Minibinder mutations against bacterial 3-dehydroquinate dehydratase

Target sequence: MAEIDKLLQQEARSLSCQVVTLQSNHEGVLVDAIQAARTQHQGILINAGAYTHTSVALRDALAAVALPVVEVHLSNIYQREPFRHHSFIAPVAVGQISGFGAESYRLGLLALVHTLKTGARAN

Starting binder: DPYDGGTRIVFEYDNGLYFEARFSADLESIFINVEADDPTDADIELVENLIKAVIRIFAERRAQ

The predicted pose of the binder on its target:
Amino acid sequence: MAEIDKLLQQEARSLSCQVVTLQSNHEGVLVDAIQAARTQHQGILINAGAYTHTSVALRDALAAVALPVVEVHLSNIYQREPFRHHSFIAPVAVGQISGFGAESYRLGLLALVHTLKTGARAN
Amino acid sequence: DPYDGGTRIVFEYDNGLYFEARFSADLESIFINVEADDPTDADIELVENLIKAVIRIFAERRAQ
Repeated sequence: MAEIDKLLQQEARSLSCQVVTLQSNHEGVLVDAIQAARTQHQGILINAGAYTHTSVALRDALAAVALPVVEVHLSNIYQREPFRHHSFIAPVAVGQISGFGAESYRLGLLALVHTLKTGARAN
Repeated sequence: DPYDGGTRIVFEYDNGLYFEARFSADLESIFINVEADDPTDADIELVENLIKAVIRIFAERRAQ
């Protein structure tokens, strides 16, 4: 986590943007953070872990705040259990990055900044 | 449908910009697909940065 935070801060400097990170194992904390982002942030880069495959609450919160969202995973979720092939986050995200390790976050931030710069949204 | 070698990046924007990249499982090849309908300078910049990053990551993994 600290290594990913460092990578994101370095990339944010290169992109002239600011990044605030939050990690929690608690679904409710993540929902609250997403809701707070509506007034505090311009976009969301999310790795929801196993909640990716189970959480209607996260999907609904992301849809409600209507900020640009990029979904990331460290590992290739498509080589794992079949239930991991479905993402509740993907329908509200501009894209998904999986299997690039920590670079998934760097690539995700690039895509998120593009969305903010252009106003382009998920199709 | 065939899966790739453990990596996947897919972006699809409502302005017609599409980017996809995957590494082969044996790390011998990269698949990259870019589609754009009348891309802006910002679209081109994103695609260039994504391609450079994907190629750099591929090279780093092969060197391990």

All structures and binding outcomes here were computed from models of the complex, not measured.

Trial 1. The binder received valine in place of loop residue Thr7 and histidine in place of first-strand Arg8; their contacts were unknown, as the starting design could not be placed reliably. The modelled variant seemingly bound no differently, and the parent sequence stayed. Its placement was still uncertain.

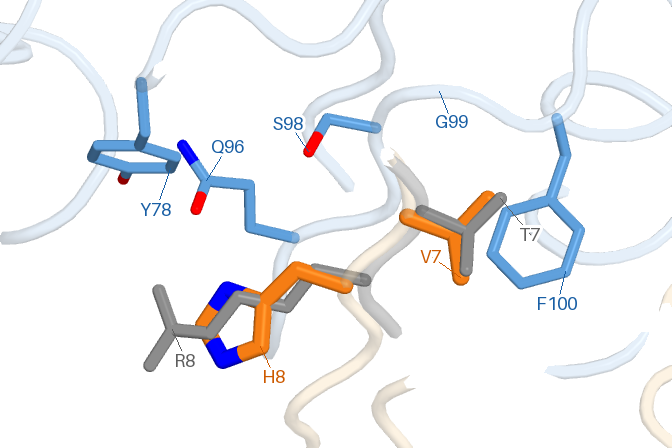
Histidine for Arg8 and valine for Thr7, with old side chains gray, new ones orange and target Tyr78, Gln96, Ser98, Gly99 and Phe100 blue. Each close-up shows one of several predicted models, with close polar atoms joined by dashes; the text follows the consensus of the predictions, so the two can differ.

Trial 2. Leucine went in place of second-strand Phe23, whose contacts were likewise unknown. Predicted binding improved, and this became the parent sequence. Leu23 rested against target Phe100; the smaller hydrophobic side chain may have left room for that ring.

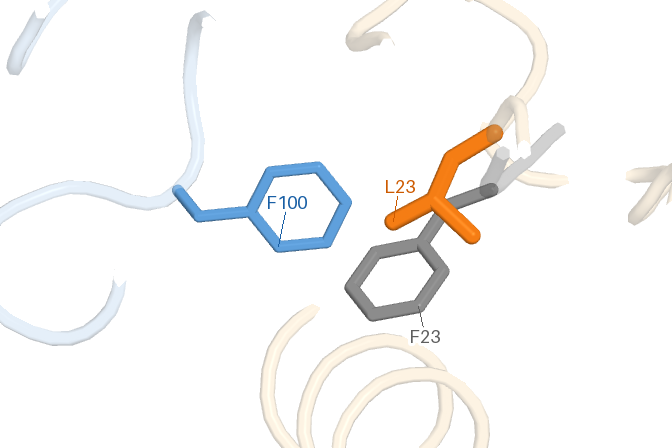
Leucine for Phe23, with target Phe100.

Trial 3. The first strand took serine in place of Glu12 and phenylalanine in place of Tyr13. Glu12 had paired backbones with target Val94 and Asn123, also touching and hydrogen-bonding to the latter. Tyr13 had lain against target Val94, His114, Thr115 and Ala120, hydrogen-bonding to Thr115 and the Ala111 backbone. The mutant's predicted binding was preserved, and neither mutation was kept. The binder sat differently, with neither new residue in steady contact, possibly because the tyrosine hydroxyl had helped orient it.

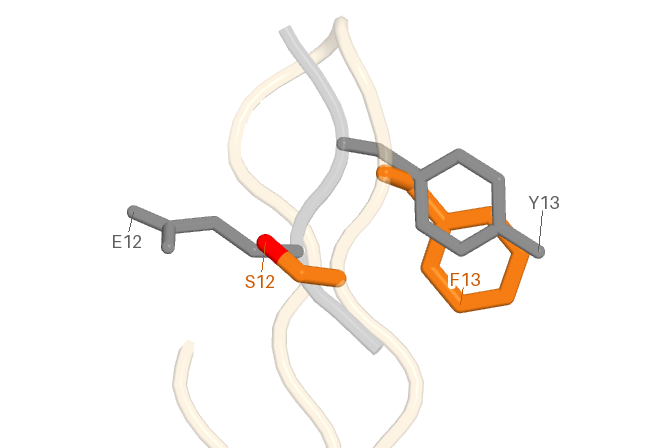
Phenylalanine for Tyr13 and serine for Glu12, with the old binder laid onto the new pose.

Trial 4. Serine alone went in place of Glu12, the partner of target Val94 and Asn123. Carrying it, the design was predicted to bind more strongly and became the parent sequence. Ser12 retained the hydrogen bonds, although it and Asp14 no longer packed against target Asn123, and Tyr13 lost its bond to target Thr115. These losses did not explain the gain, but the comparison implicated Phe13 in the previous reorientation.

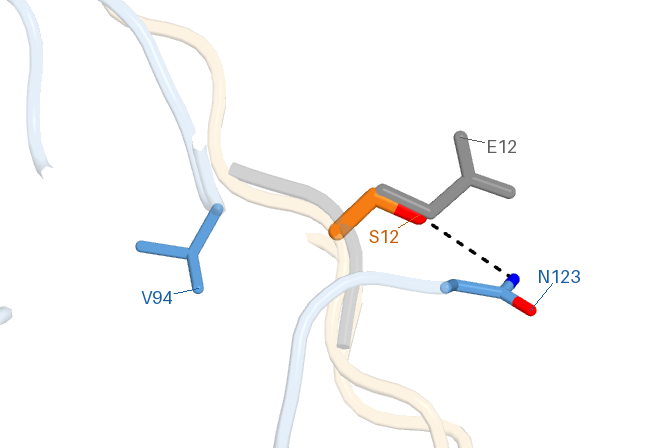
Serine for Glu12, with target Val94 and Asn123.

Trial 5. Glutamate went in place of loop residue Asp14, which had touched target Arg121 and bonded to its backbone through both backbone and side chain. With glutamate, predicted binding weakened, so Asp14 stayed. The side-chain bond vanished, suggesting that the longer acid overshot its partner. Tyr13 traded its bond to target Ala111 for one to Thr115, while Gly5 and Asn15 released target Gln79 and Ala120, respectively.

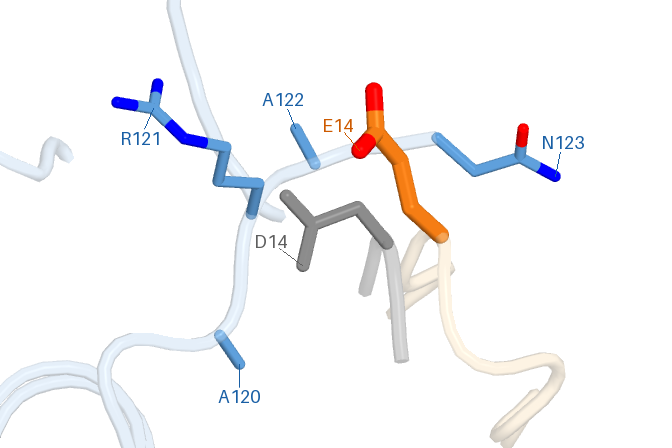
Glutamate for Asp14, with target Ala120 through Asn123.

Trial 6. Serine went in place of Asn15, a loop residue resting on target Ala120. The modelled variant seemingly bound no differently and was set aside. Ser15 only grazed that alanine, while Tyr13 regained its bond to target Thr115, perhaps compensating.

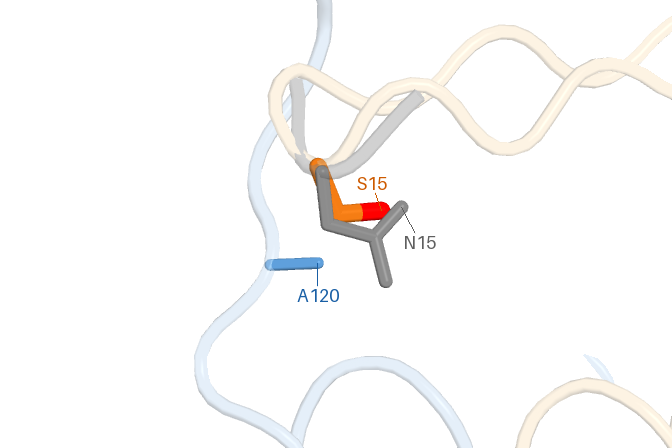
Serine for Asn15, with target Ala120.

Trial 7. The helix took asparagine in place of Asp43, which had hydrogen-bonded to target His114. The prediction was for weaker binding than the parent sequence, which stayed. Asn43 held no lasting contact, the binder shifted, and Leu23 and Leu50 came away from target Phe100 and Leu107, respectively. The charged carboxylate was probably the better partner for histidine, helping to position the helix.

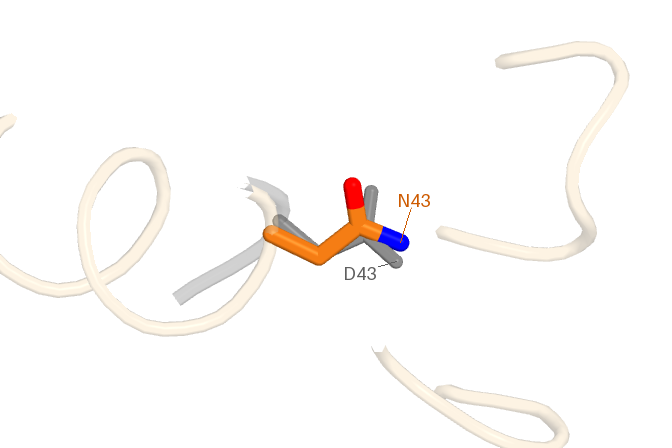
Asparagine for Asp43, with the old binder laid onto the new pose.

Trial 8. Glutamine went in place of helix residue Arg56, which had formed a salt bridge with target Glu103 while lying near target Arg106. The mutant's computed binding was preserved, and Arg56 stayed. Gln56 made no persistent contact; losing an attraction and a repulsion together may have cancelled out.

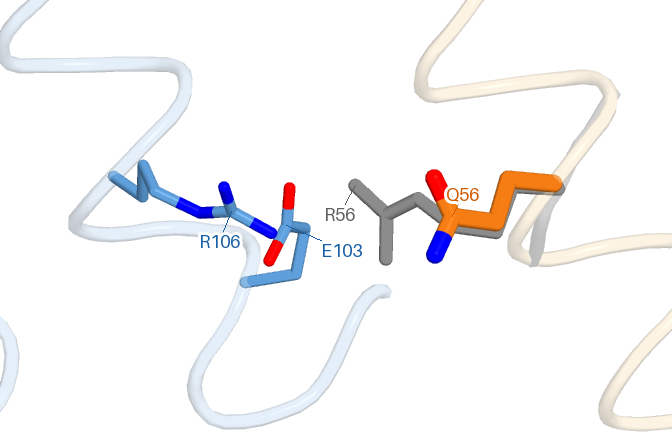
Glutamine for Arg56, with target Glu103 and Arg106.

Trial 9. Tyrosine went in place of first-strand Arg8, which had only paired backbones with target Ser98. Carrying tyrosine, the design was expected to bind more strongly and became the parent sequence. Tyr8 kept that pairing and lay against target Tyr78, Gln96 and Ser98, so its ring probably helped by covering more surface. Gly6 gained a bond to target Ser98 and Asp14 touched target Asn123 again, while Gly5 lost its bond to target Gln79.

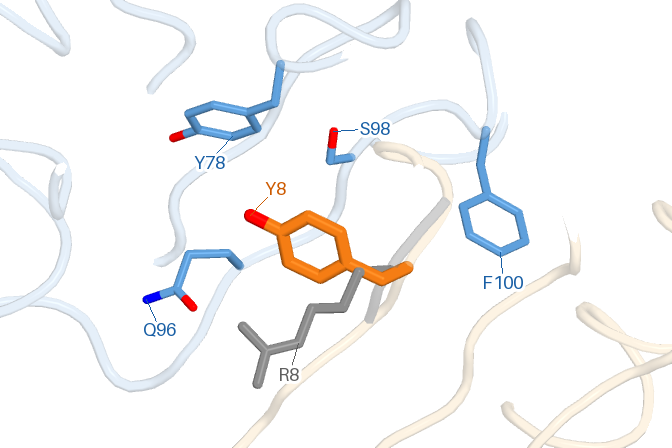
Tyrosine for Arg8, with target Tyr78, Gln96, Ser98 and Phe100.

Trial 10. Glutamate went in place of Asp4, a loop residue without steady target contact. With this mutation, predicted binding weakened, and it was dropped. Glu4 found no partner either, but Gly6 lost its backbone bond to target Ser98, suggesting an indirect disturbance of the loop.

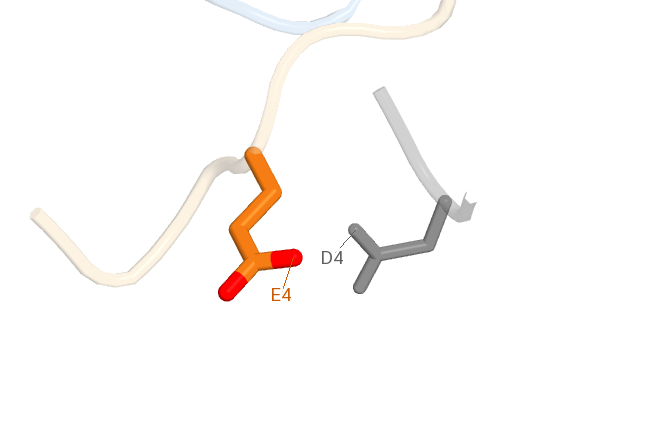
Glutamate for Asp4, with the old binder laid onto the new pose.

Trial 11. Valine went in place of Ser12, whose backbone had paired with target Val94 and Asn123. The modelled variant was seemingly a far weaker binder and was discarded. It lay in another orientation, with Val12 just brushing target Arg80. Since glutamate and serine had both supported the pairing, branching or lost polarity seemed likelier causes than size alone.

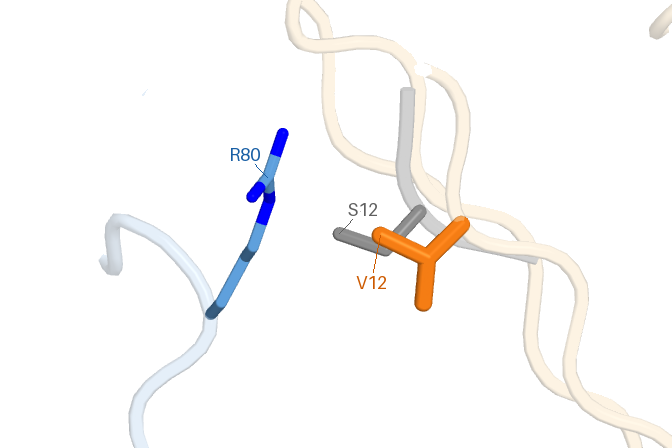
Valine for Ser12, with target Arg80 and the old binder laid onto the new pose.

Trial 12. Lysine went in place of Tyr13, which had nestled against target Val94, His114 and Ala120 and bonded to the Ala111 backbone. Predicted binding fell far below that of the parent sequence, which stayed. The variant could not be placed reliably. A flexible, charged chain was presumably a poor substitute for a ring in this partly hydrophobic site.

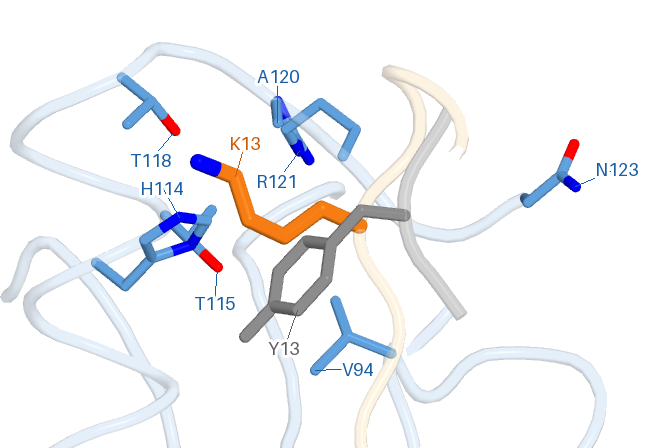
Lysine for Tyr13, laid onto the earlier pose, with target residues including Val94, His114 and Ala120.

Trial 13. Isoleucine went in place of Asp14, which had bonded to the backbone of target Arg121 and touched Arg121 and Asn123. The mutant's predicted binding was greatly diminished, and Asp14 stayed. No dependable placement emerged. As with glutamate, the missing side-chain bond probably mattered, and a branched hydrophobic residue may also have strained the loop.

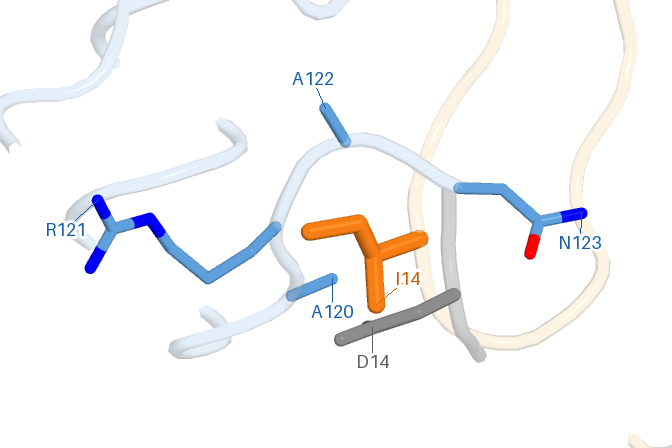
Isoleucine for Asp14, laid onto the earlier pose, with target Ala120 through Asn123.

Trial 14. Leucine went in place of first-strand Phe11, which had contacted target Val70, Val94, Gly95, Ile97 and Ala111. Carrying leucine, the design was predicted to bind more strongly and became the parent sequence. Leu11 reached only target Val94, Gly95 and Ala111, and Leu23 left target Phe100, but Ser12 recovered a hydrogen bond to target Asn123. The smaller side chain may have let the strand settle better.

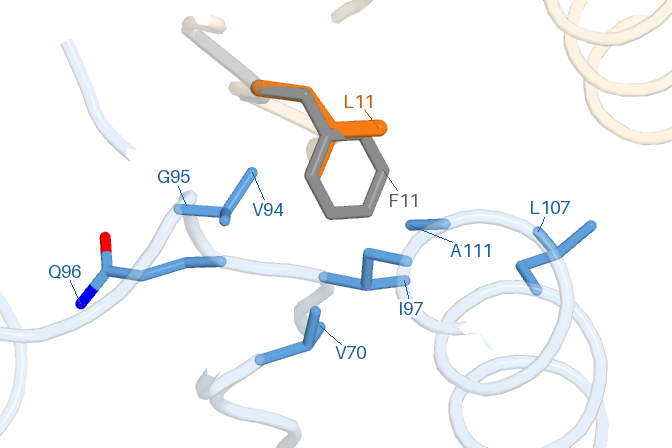
Leucine for Phe11, with target residues including Val70, Val94, Gly95, Ile97 and Ala111.

Trial 15. Serine went in place of Tyr13, which had still engaged target Val94, Ala111, His114 and Ala120. With serine, predicted binding weakened sharply, so tyrosine stayed. Ser13 held no steady contact, Ser12 lost its bonds to target Asn123, and Asp14 lost backbone pairing with target Arg121. Tyrosine apparently anchored its neighbours too.

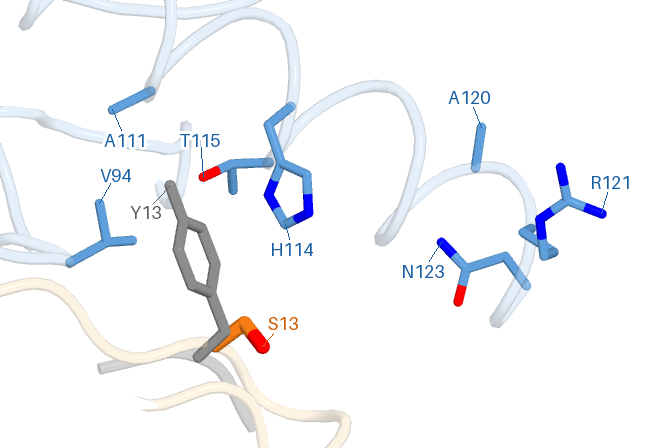
Serine for Tyr13, with target residues including Val94, Ala111, His114 and Ala120.

Trial 16. Serine went in place of Thr7, which had rested on target Gly99 and Phe100, and tyrosine in place of helix residue Ala42, which had scarcely reached target His114 and Thr118. The modelled variant was seemingly a stronger binder, and both mutations were kept. Ser7 added a bond to the target Gly99 backbone, Tyr42 lay against target Lys117 and Thr118, and Leu23 returned to target Phe100. The new bond or the ring's longer reach could have helped; neither mutation was tried alone.

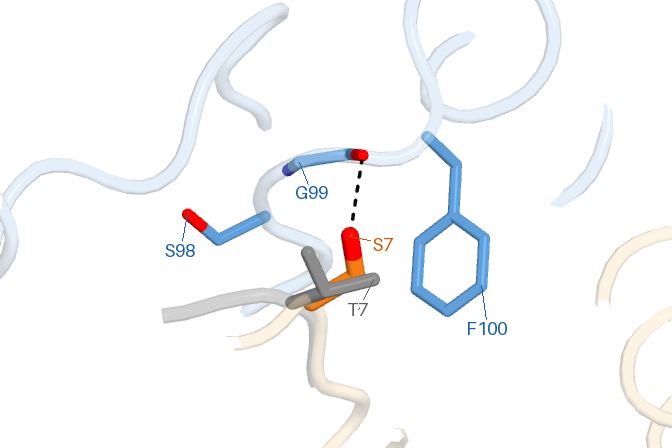
Serine for Thr7, with target Ser98, Gly99 and Phe100.

The best design carried Ser7, Tyr8, Leu11, Ser12, Leu23 and Tyr42. It had a confidently modelled interface and far better predicted binding than the start.

Final binder: DPYDGGSYIVLSYDNGLYFEARLSADLESIFINVEADDPTDYDIELVENLIKAVIRIFAERRAQ

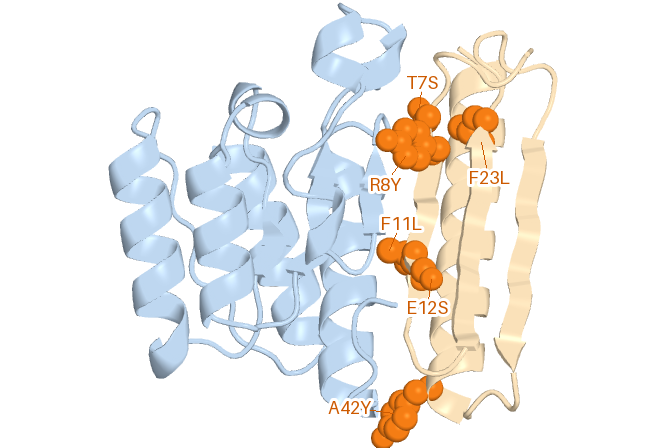
The final complex, with the target pale blue, the binder pale orange and mutated side chains as orange spheres.

The predictions favored a binder strand whose positions 8, 10 and 12 paired backbones with target Ser98, Gln96 and Val94, with positions 12 and 14 also holding target Asn123 and Arg121. Along it they preferred tyrosine for packing at 8, leucine over phenylalanine at 11, small polar serine at 12, tyrosine's ring and hydroxyl at 13, and short aspartate at 14. Hydrophobic Ile9, Leu23 and Ile57 gathered around target Phe100, while helix residues Leu46, Leu50 and Ala53 covered target Leu107 and Leu110, and acidic Asp43 held target His114. Ser7 and Tyr42 were favored as a pair; positions 15 and 56 tolerated the polar replacements tried.

The predictions weighed most heavily against valine at 12, lysine or serine at 13 and isoleucine at 14. They also disfavored lengthening Asp4 or Asp14 and neutralizing Asp43.